Side-chain edits in an antibody Fv modelled against a Bacteroidota carrier domain-containing protein

Target, a carrier domain-containing protein from Bacteroidota: MKNQIIEQIRENLLEIIPELEGKIISNDEKLSDIGANSIDRAELIALTLEQLEKEIPRIELAGAQTINELAELIAEK

Starting Fv: VH: EVQLQQSGAELVRPGASVKLSCTASGFRFAFSVMHWVKQRPEQGLEWIGRINPLFDIKRYAPKFQDKATITADTSSNTAYLQLSSLTSEDTAVYYCTREVYKRFPSLYYWGQGTTLTVSS VL: DIQMTQTTSSLSASLGDRVTISCRASQDISNKLNWYQQKPDGTVKLLIYYASNLASGVPSRFSGSGSGTDYSLTISNLEQEDIATYFCQQDYDYPYTFGGGTKLEIK

Predicted complex (target, then binder):
């Protein structure tokens, strides 16, 4: 499940930030360093939760700064 | 471009099962929700259900919960609709559709349809 | 389930006419109303999404309007290729549901 969540998050990032196409993105890079601003991150979270049909309050995900951290928190809850 | 190629017409007897297929190209299949729709002349169009291929997350209309099984194979880019315990009520044209995400509707791209005839 | 009603099951019009097809939802669907065209050969195409947005490649003589429970599809300057059945569909809540269709014929 976590690996598929990572795949979906990476796909969603390309959808939200098309400029990332073709770039090497580490799952442990900070989302802010990848180029995701606070609006992009909110959209990323909302889209990913919708796709998983999960209801997780965004405040519970606020501490996640990387793709791995976000996927881990979503997988746990 | 985006193509949804559905399997050919089926003629089957009551009580049997059938598995219809929808092979996709021109988009990343694993990341696209796929839907199935049934059409009969007197009952019109009915949404059967959907599948998220990456997570294998399925949702069915209540009417079809015990009739239909939707599956997907990401290695072959193919969605499937299996119908069990066939009766004359299952005689219909079945469409697969692809959801395009974000600001677009759920039933955006449609396959050509597959005719199923259930006849004794 | 949300019921979608198209009270006109068939409609006959002349080339060049302006026709309007109505669709009513049993509850407010927040403009999550789509229109589809089904040609006689069975081909289905999205025309209008979310009440008023024109789908890619659809001629501008097609337009949608409405809100709440009442929606309309308008076809201006009717052409021979517009012979089809038109369905509305709500995209607001599961299960998604369709109107009964309006068959358009050119006289």
């Amino acid at each position: 499940m976590k690996n598929q969540i990572i795949e979906q998050i990476r796909e969603n990032l390309l959808e939200i930030i098309p400029e990332l196409e073709g770039k090497i993105i580490s799952n442990d890079e900070k989302l802010s360093d990848i180029g995701a601003n606070s609006i992009d991150r909110a959209e990323l979270i909302a889209l990913t939760l919708e796709q998983l049909e999960k209801e997780i309050p965004r405040i519970e995900l606020a501490g996640a700064q990387t793709i791995n951290e976000l996927a881990e928190l979503i997988a746990e809850k | 471009e985006v193509q949804l190629q559905q399997s050919g017409a089926e003629l089957v007897r009551p009580g049997a099962s059938v598995k219809l297929s929808c092979t996709a190209s021109g988009f990343r299949f694993a990341f696209s929700v796929m839907h199935w729709v049934k059409q009969r002349p007197e009952q019109g169009l009915e949404w059967i259900g959907r599948i998220n291929p990456l997570f294998d997350i399925k949702r069915y209309a209540p009417k079809f919960q015990d009739k239909a099984t939707i599956t997907a194979d990401t290695s072959s880019n193919t969605a499937y609709l299996q119908l069990s315990s066939l009766t004359s009520e299952d005689t219909a044209v079945y469409y697969c559709t692809r959801e395009v995400y974000k600001r677009f509707p759920s039933l955006y791209y449609w396959g050509q349809g597959t005719t199923l005839t259930v006849s004794s | 389930d949300i019921q979608m009603t198209q009270t006109t099951s068939s409609l006959s019009a002349s080339l060049g006419d302006r026709v309007t097809i109505s669709c009513r939802a049993s509850q407010d669907i927040s403009n999550k109303l789509n229109w589809y065209q089904q040609k006689p050969d069975g081909t289905v195409k999205l025309l209008i999404y979310y009440a008023s947005n024109l789908a890619s490649g659809v001629p501008s003589r097609f337009s949608g309007s409405g809100s709440g429970t009442d929606y309309s599809l308008t076809i201006s300057n009717l052409e021979q290729e517009d012979i089809a059945t038109y369905f509305c569909q709500q995209d607001y809540d599961y299960p998604y549901t369709f109107g009964g269709g309006t068959k358009l014929e050119i006289k």

The site is an acidic, mostly helical surface running from Q4 to L14 and from E43 to L52, with M1 and E53 in loops. Binder residues are marked HC (heavy chain) or LC (light chain) and numbered sequentially along each chain; unmarked residues are the target's. Every binding outcome here is judged from a predicted interface, so structures and outcomes alike are computed, not measured. Each mutant is built on and compared with the reference, the best design so far.

(1) HC N52K + HC F55Y is predicted to be deleterious. In the starting CDR-H2, HC N52 hydrogen-bonds to the Q51 backbone and HC F55 rests against M1, Q4, I5, Q8 and L52. The mutant cannot be placed reliably. A long charged side chain or an added hydroxyl may fit this partly hydrophobic patch poorly.

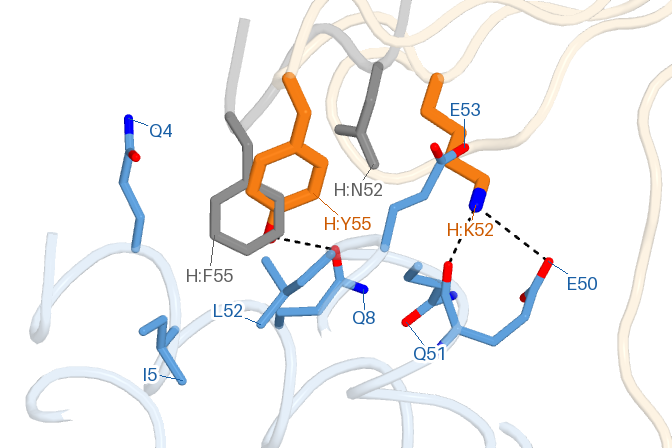
HC N52K + HC F55Y near Q4, I5, Q8, Q51 and L52, with old side chains gray, new ones orange and target residues blue. Dashes in these pictures mark polar contacts in a single prediction; the text follows the consensus of the predictions, so the two can differ.

(2) HC R28K + HC F104H comes out ahead in the prediction and becomes the reference. In CDR-H1, lysine keeps arginine's salt bridge to E11, while HC 104 in CDR-H3 makes no lasting contact either way. The pose shifts, however: HC V33 meets Q51, HC R50 gains a salt bridge and a hydrogen bond to E50, and HC Y101 leaves E15. The gain may stem from this repositioning, which neither edit obviously explains.

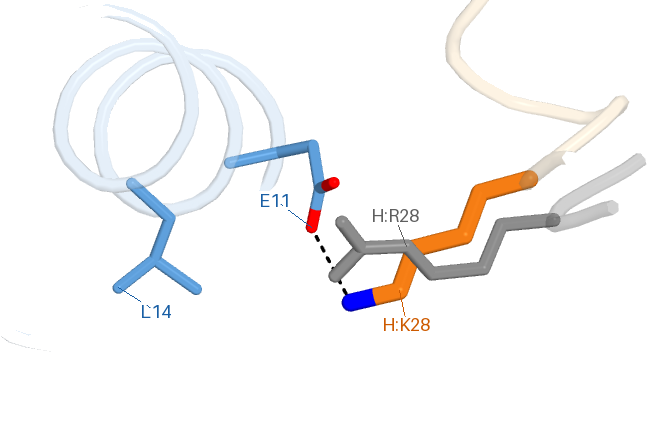
HC R28K beside E11 and L14.

(3) HC L54N + HC E99Q gives a predicted gain and is carried forward. Leucine at HC 54 leans on Q4 and bonds to it through its main chain; asparagine keeps that bond and adds hydrogen bonds to the Q4 backbone and Q8. In CDR-H3, glutamine replaces a negative charge close to E50 with a hydrogen bond to it. Both amides plausibly suit their polar surroundings better.

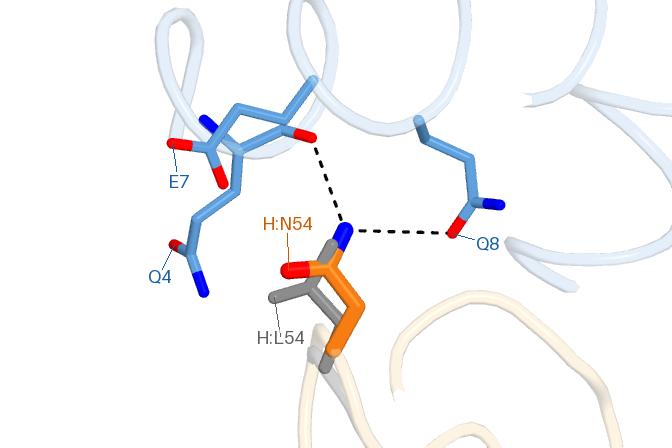
HC L54N beside Q4, E7 and Q8.

(4) For HC F31L + HC Y101R, predicted affinity is far lower. Leucine preserves the contacts of HC F31 in CDR-H1 with E7, Q8 and E11. The HC Y101 ring in CDR-H3 lies along E43, A46, L47 and E50, whereas arginine only grazes E15, E43 and L47. Lost ring packing is the likelier cause, and a new salt bridge from HC R103 to E43 does not compensate.

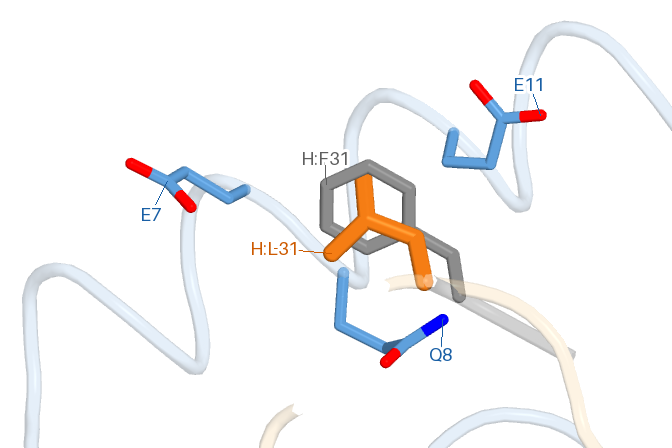
HC F31L beside E7, Q8 and E11.

(5) The predicted effect of HC N54L + HC Q99N is negative. Restoring leucine trades the hydrogen bonds to Q4 and Q8 for simple contact with Q4. Asparagine at HC 99, a methylene shorter than glutamine, no longer reaches E50. LC Y94 picks up a bond to E50, but the result suggests that amide placement and reach matter more.

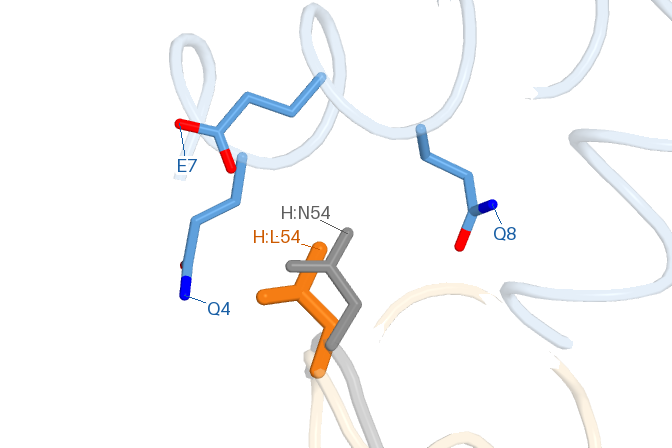
HC N54L beside Q4, E7 and Q8.

(6) HC Y101A + LC Y94N falls far behind in the prediction. Alanine retains only L47 from the stretch of helix that tyrosine covers. In CDR-L3, LC Y94 merely brushes E50 and E53, and asparagine loses even that. The missing HC ring probably costs more.

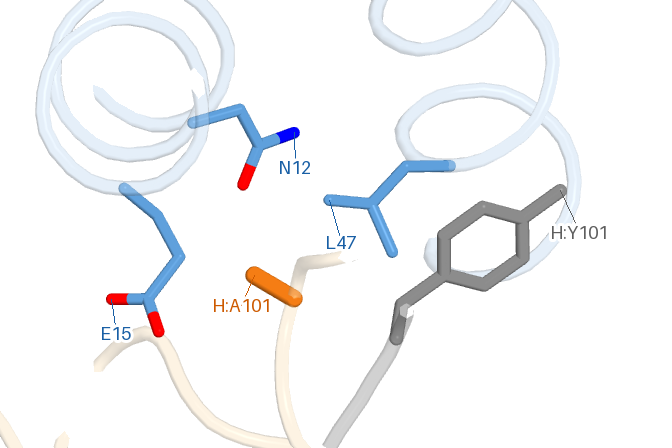
HC Y101A near N12, E15 and L47, with the old binder laid onto the new pose.

(7) HC F31A + HC Y101L is predicted to be strongly deleterious, and no dependable pose emerges. The edits remove the ring against E7, Q8 and E11 together with the ring against A46 and L47. Smaller aliphatic side chains may cover too little of these helices, though neither edit is tested alone.

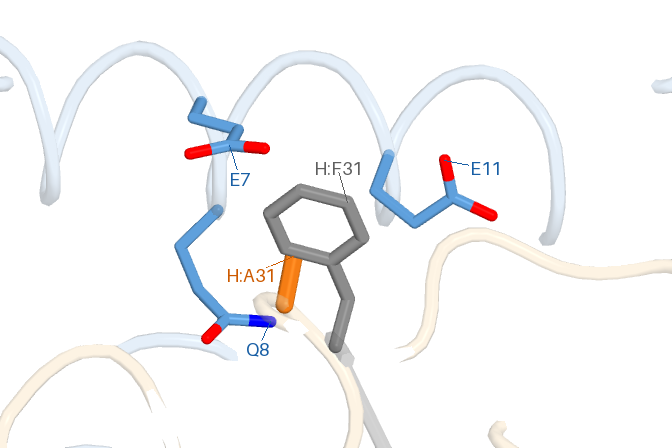
HC F31A beside E7, Q8 and E11.

(8) HC Y101E + LC Y94R brings a large predicted loss. LC R94 forms salt bridges with E50 and E53, a natural match for this surface. HC E101, however, keeps only the L47 contact and sets its carboxylate near E50. Lost packing and repulsion appear to outweigh the new ion pairs.

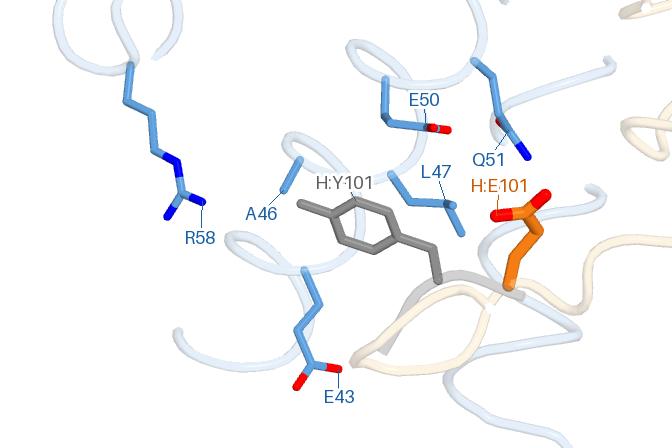
HC Y101E among E43, A46, L47 and E50.

(9) Predicted affinity is much lower for HC R59L + HC R98L. In the reference, HC R59 in CDR-H2 forms a salt bridge with E53, and HC R98 in CDR-H3 forms one with E15. Leucine can supply neither, which may be why the mutant finds no trustworthy placement.

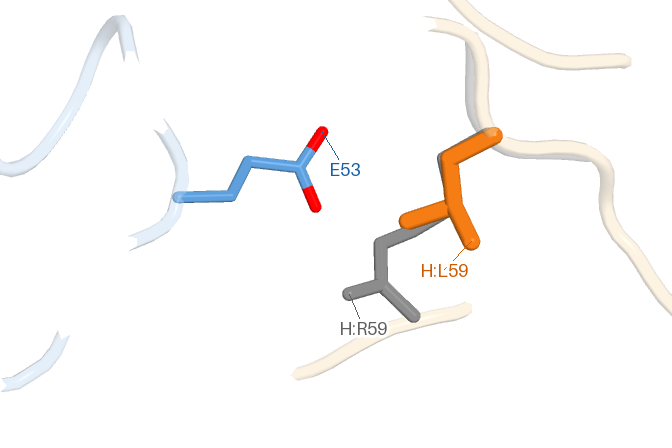
HC R59L near E53, with the mutant laid onto the earlier design's pose.

(10) HC F55M + HC R98N has a strongly negative predicted effect. Methionine keeps Q4 and L52 but gives up M1, I5 and Q8, and asparagine loses the salt bridge to E15. HC N52 also swaps its bond to the Q51 backbone for one to Q8. Any of these changes could contribute.

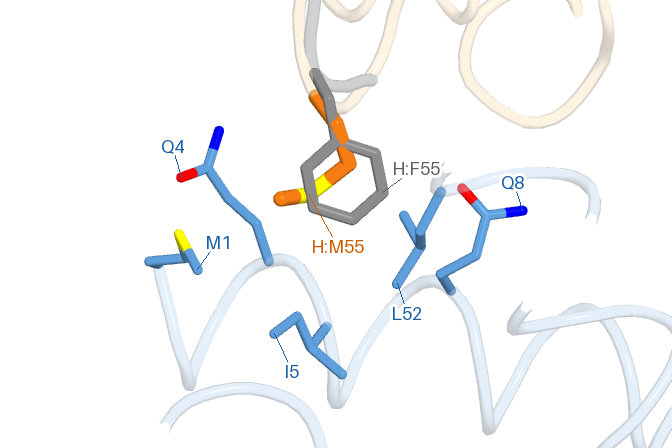
HC F55M among M1, Q4, I5, Q8 and L52.

(11) HC F31S + HC Y101N is predicted to be highly deleterious. Small polar side chains replace the rings lying on both helical stretches, and the modelled complex becomes too uncertain to interpret. Hydrogen-bonding capacity seems a poor substitute for broad contact here.

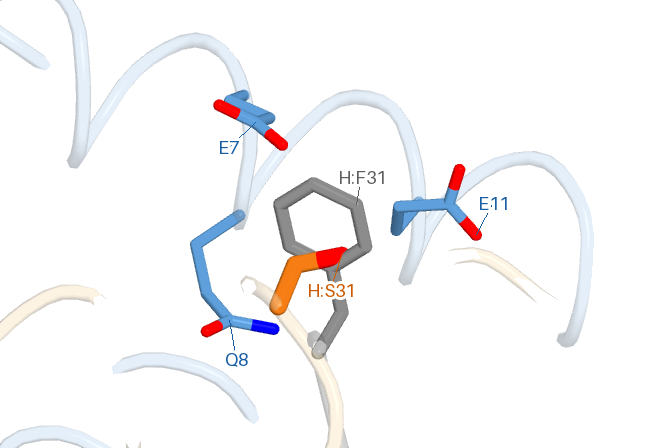
HC F31S beside E7, Q8 and E11.

(12) A large predicted loss follows HC F55W + HC R59Y, leaving no reliable pose to inspect. Tryptophan may be too bulky for the space phenylalanine occupies by I5 and L52, and tyrosine cannot reproduce the salt bridge to E53.

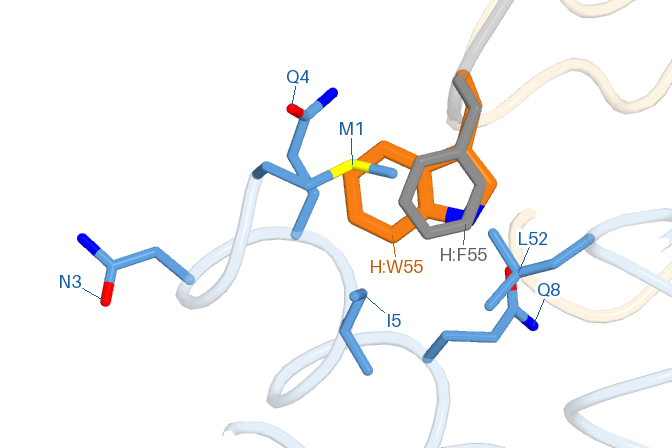
HC F55W near M1, Q4, I5, Q8 and L52, with the mutant laid onto the earlier design's pose.

(13) HC N54R + HC R103H comes out behind in the prediction. HC R54 still bonds to the Q4 backbone and touches E7 without a salt bridge, but loses the Q8 bond and its main-chain bond to Q4. In CDR-H3, HC R103 bonds to E43 through its backbone, while histidine lies against E43 and also bonds to it. The thinner network at HC 54 is a plausible cause.

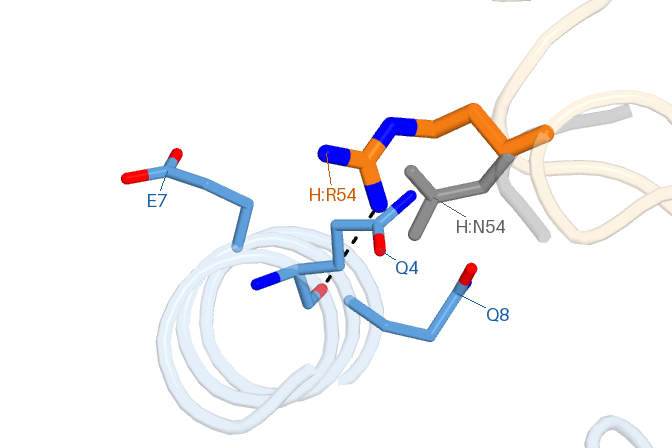
HC N54R beside Q4, E7 and Q8.

(14) For HC R59T + HC Q99K, the predicted effect is strongly negative, and the pose is unresolved. Threonine lacks the length and charge to pair with E53. Lysine might in principle replace glutamine's hydrogen bond to E50 with a salt bridge, but it does not rescue this mutant.

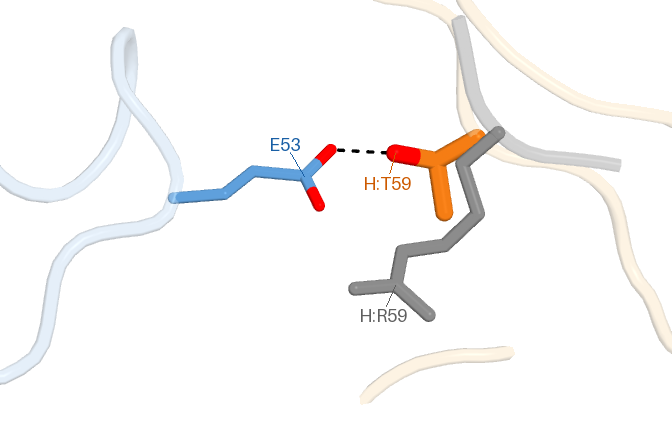
HC R59T near E53.

(15) HC A30R + HC F55L is predicted to be beneficial and becomes the reference. Alanine in CDR-H1 has no stable partner, whereas arginine reaches E7 and forms a salt bridge, the likeliest source of the gain. Leucine keeps only Q4 and L52, as methionine does in mutant 10, but HC N52 now adds a bond to Q8 without releasing Q51. The earlier loss may therefore owe more to HC R98N or the lost Q51 bond than to the missing ring.

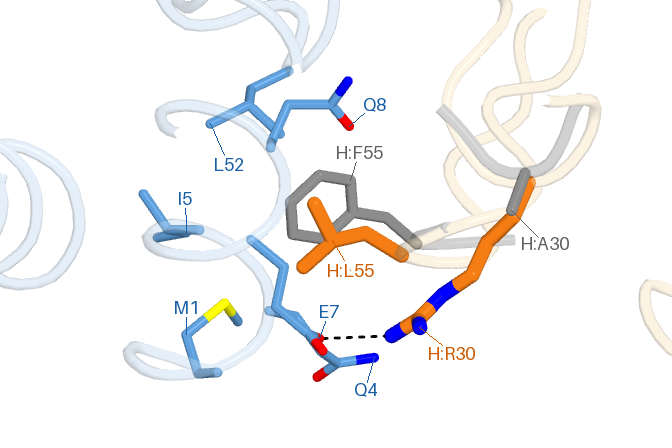
HC A30R + HC F55L among M1, Q4, I5, E7, Q8 and L52.

The best design overall is mutant 15, which carries HC R28K + HC A30R + HC L54N + HC F55L + HC E99Q + HC F104H. Its interface is modelled with confidence, and its predicted affinity is far higher than that of the starting Fv.

Final Fv: VH: EVQLQQSGAELVRPGASVKLSCTASGFKFRFSVMHWVKQRPEQGLEWIGRINPNLDIKRYAPKFQDKATITADTSSNTAYLQLSSLTSEDTAVYYCTRQVYKRHPSLYYWGQGTTLTVSS VL: DIQMTQTTSSLSASLGDRVTISCRASQDISNKLNWYQQKPDGTVKLLIYYASNLASGVPSRFSGSGSGTDYSLTISNLEQEDIATYFCQQDYDYPYTFGGGTKLEIK

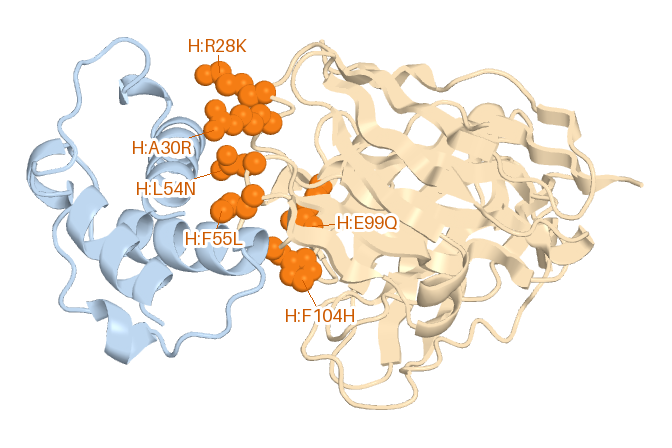
The final complex, with the target pale blue, the binder pale orange and side chains that differ from the start as orange spheres.

Because every edit is made in a pair, the preferences at single positions remain inferences. The predictions favor positive side chains facing the target's glutamates: HC K28 at E11, HC R30 at E7, HC R50 at E50 and E53, and HC R59 at E53. They also favor neutral amides of the right length, with HC N52 at Q8 and Q51, HC N54 at Q4 and Q8, and HC Q99 at E50. Packing comes from HC Y101 on A46, L47 and E50, HC F31 along E7, Q8 and E11, and hydrophobic HC 55 and HC 57 against L52, with leucine sufficient at HC 55.

The predictions disfavor acidic side chains near E50 and, in the pairs tried, larger aromatics at HC 55. Every mutant that replaces HC Y101, HC R59 or HC R98 shows a large predicted loss, although HC R98 is not among the final modelled contacts. Added positive charge is favored where it reaches a free carboxylate, and not where it displaces a well-seated ring or amide.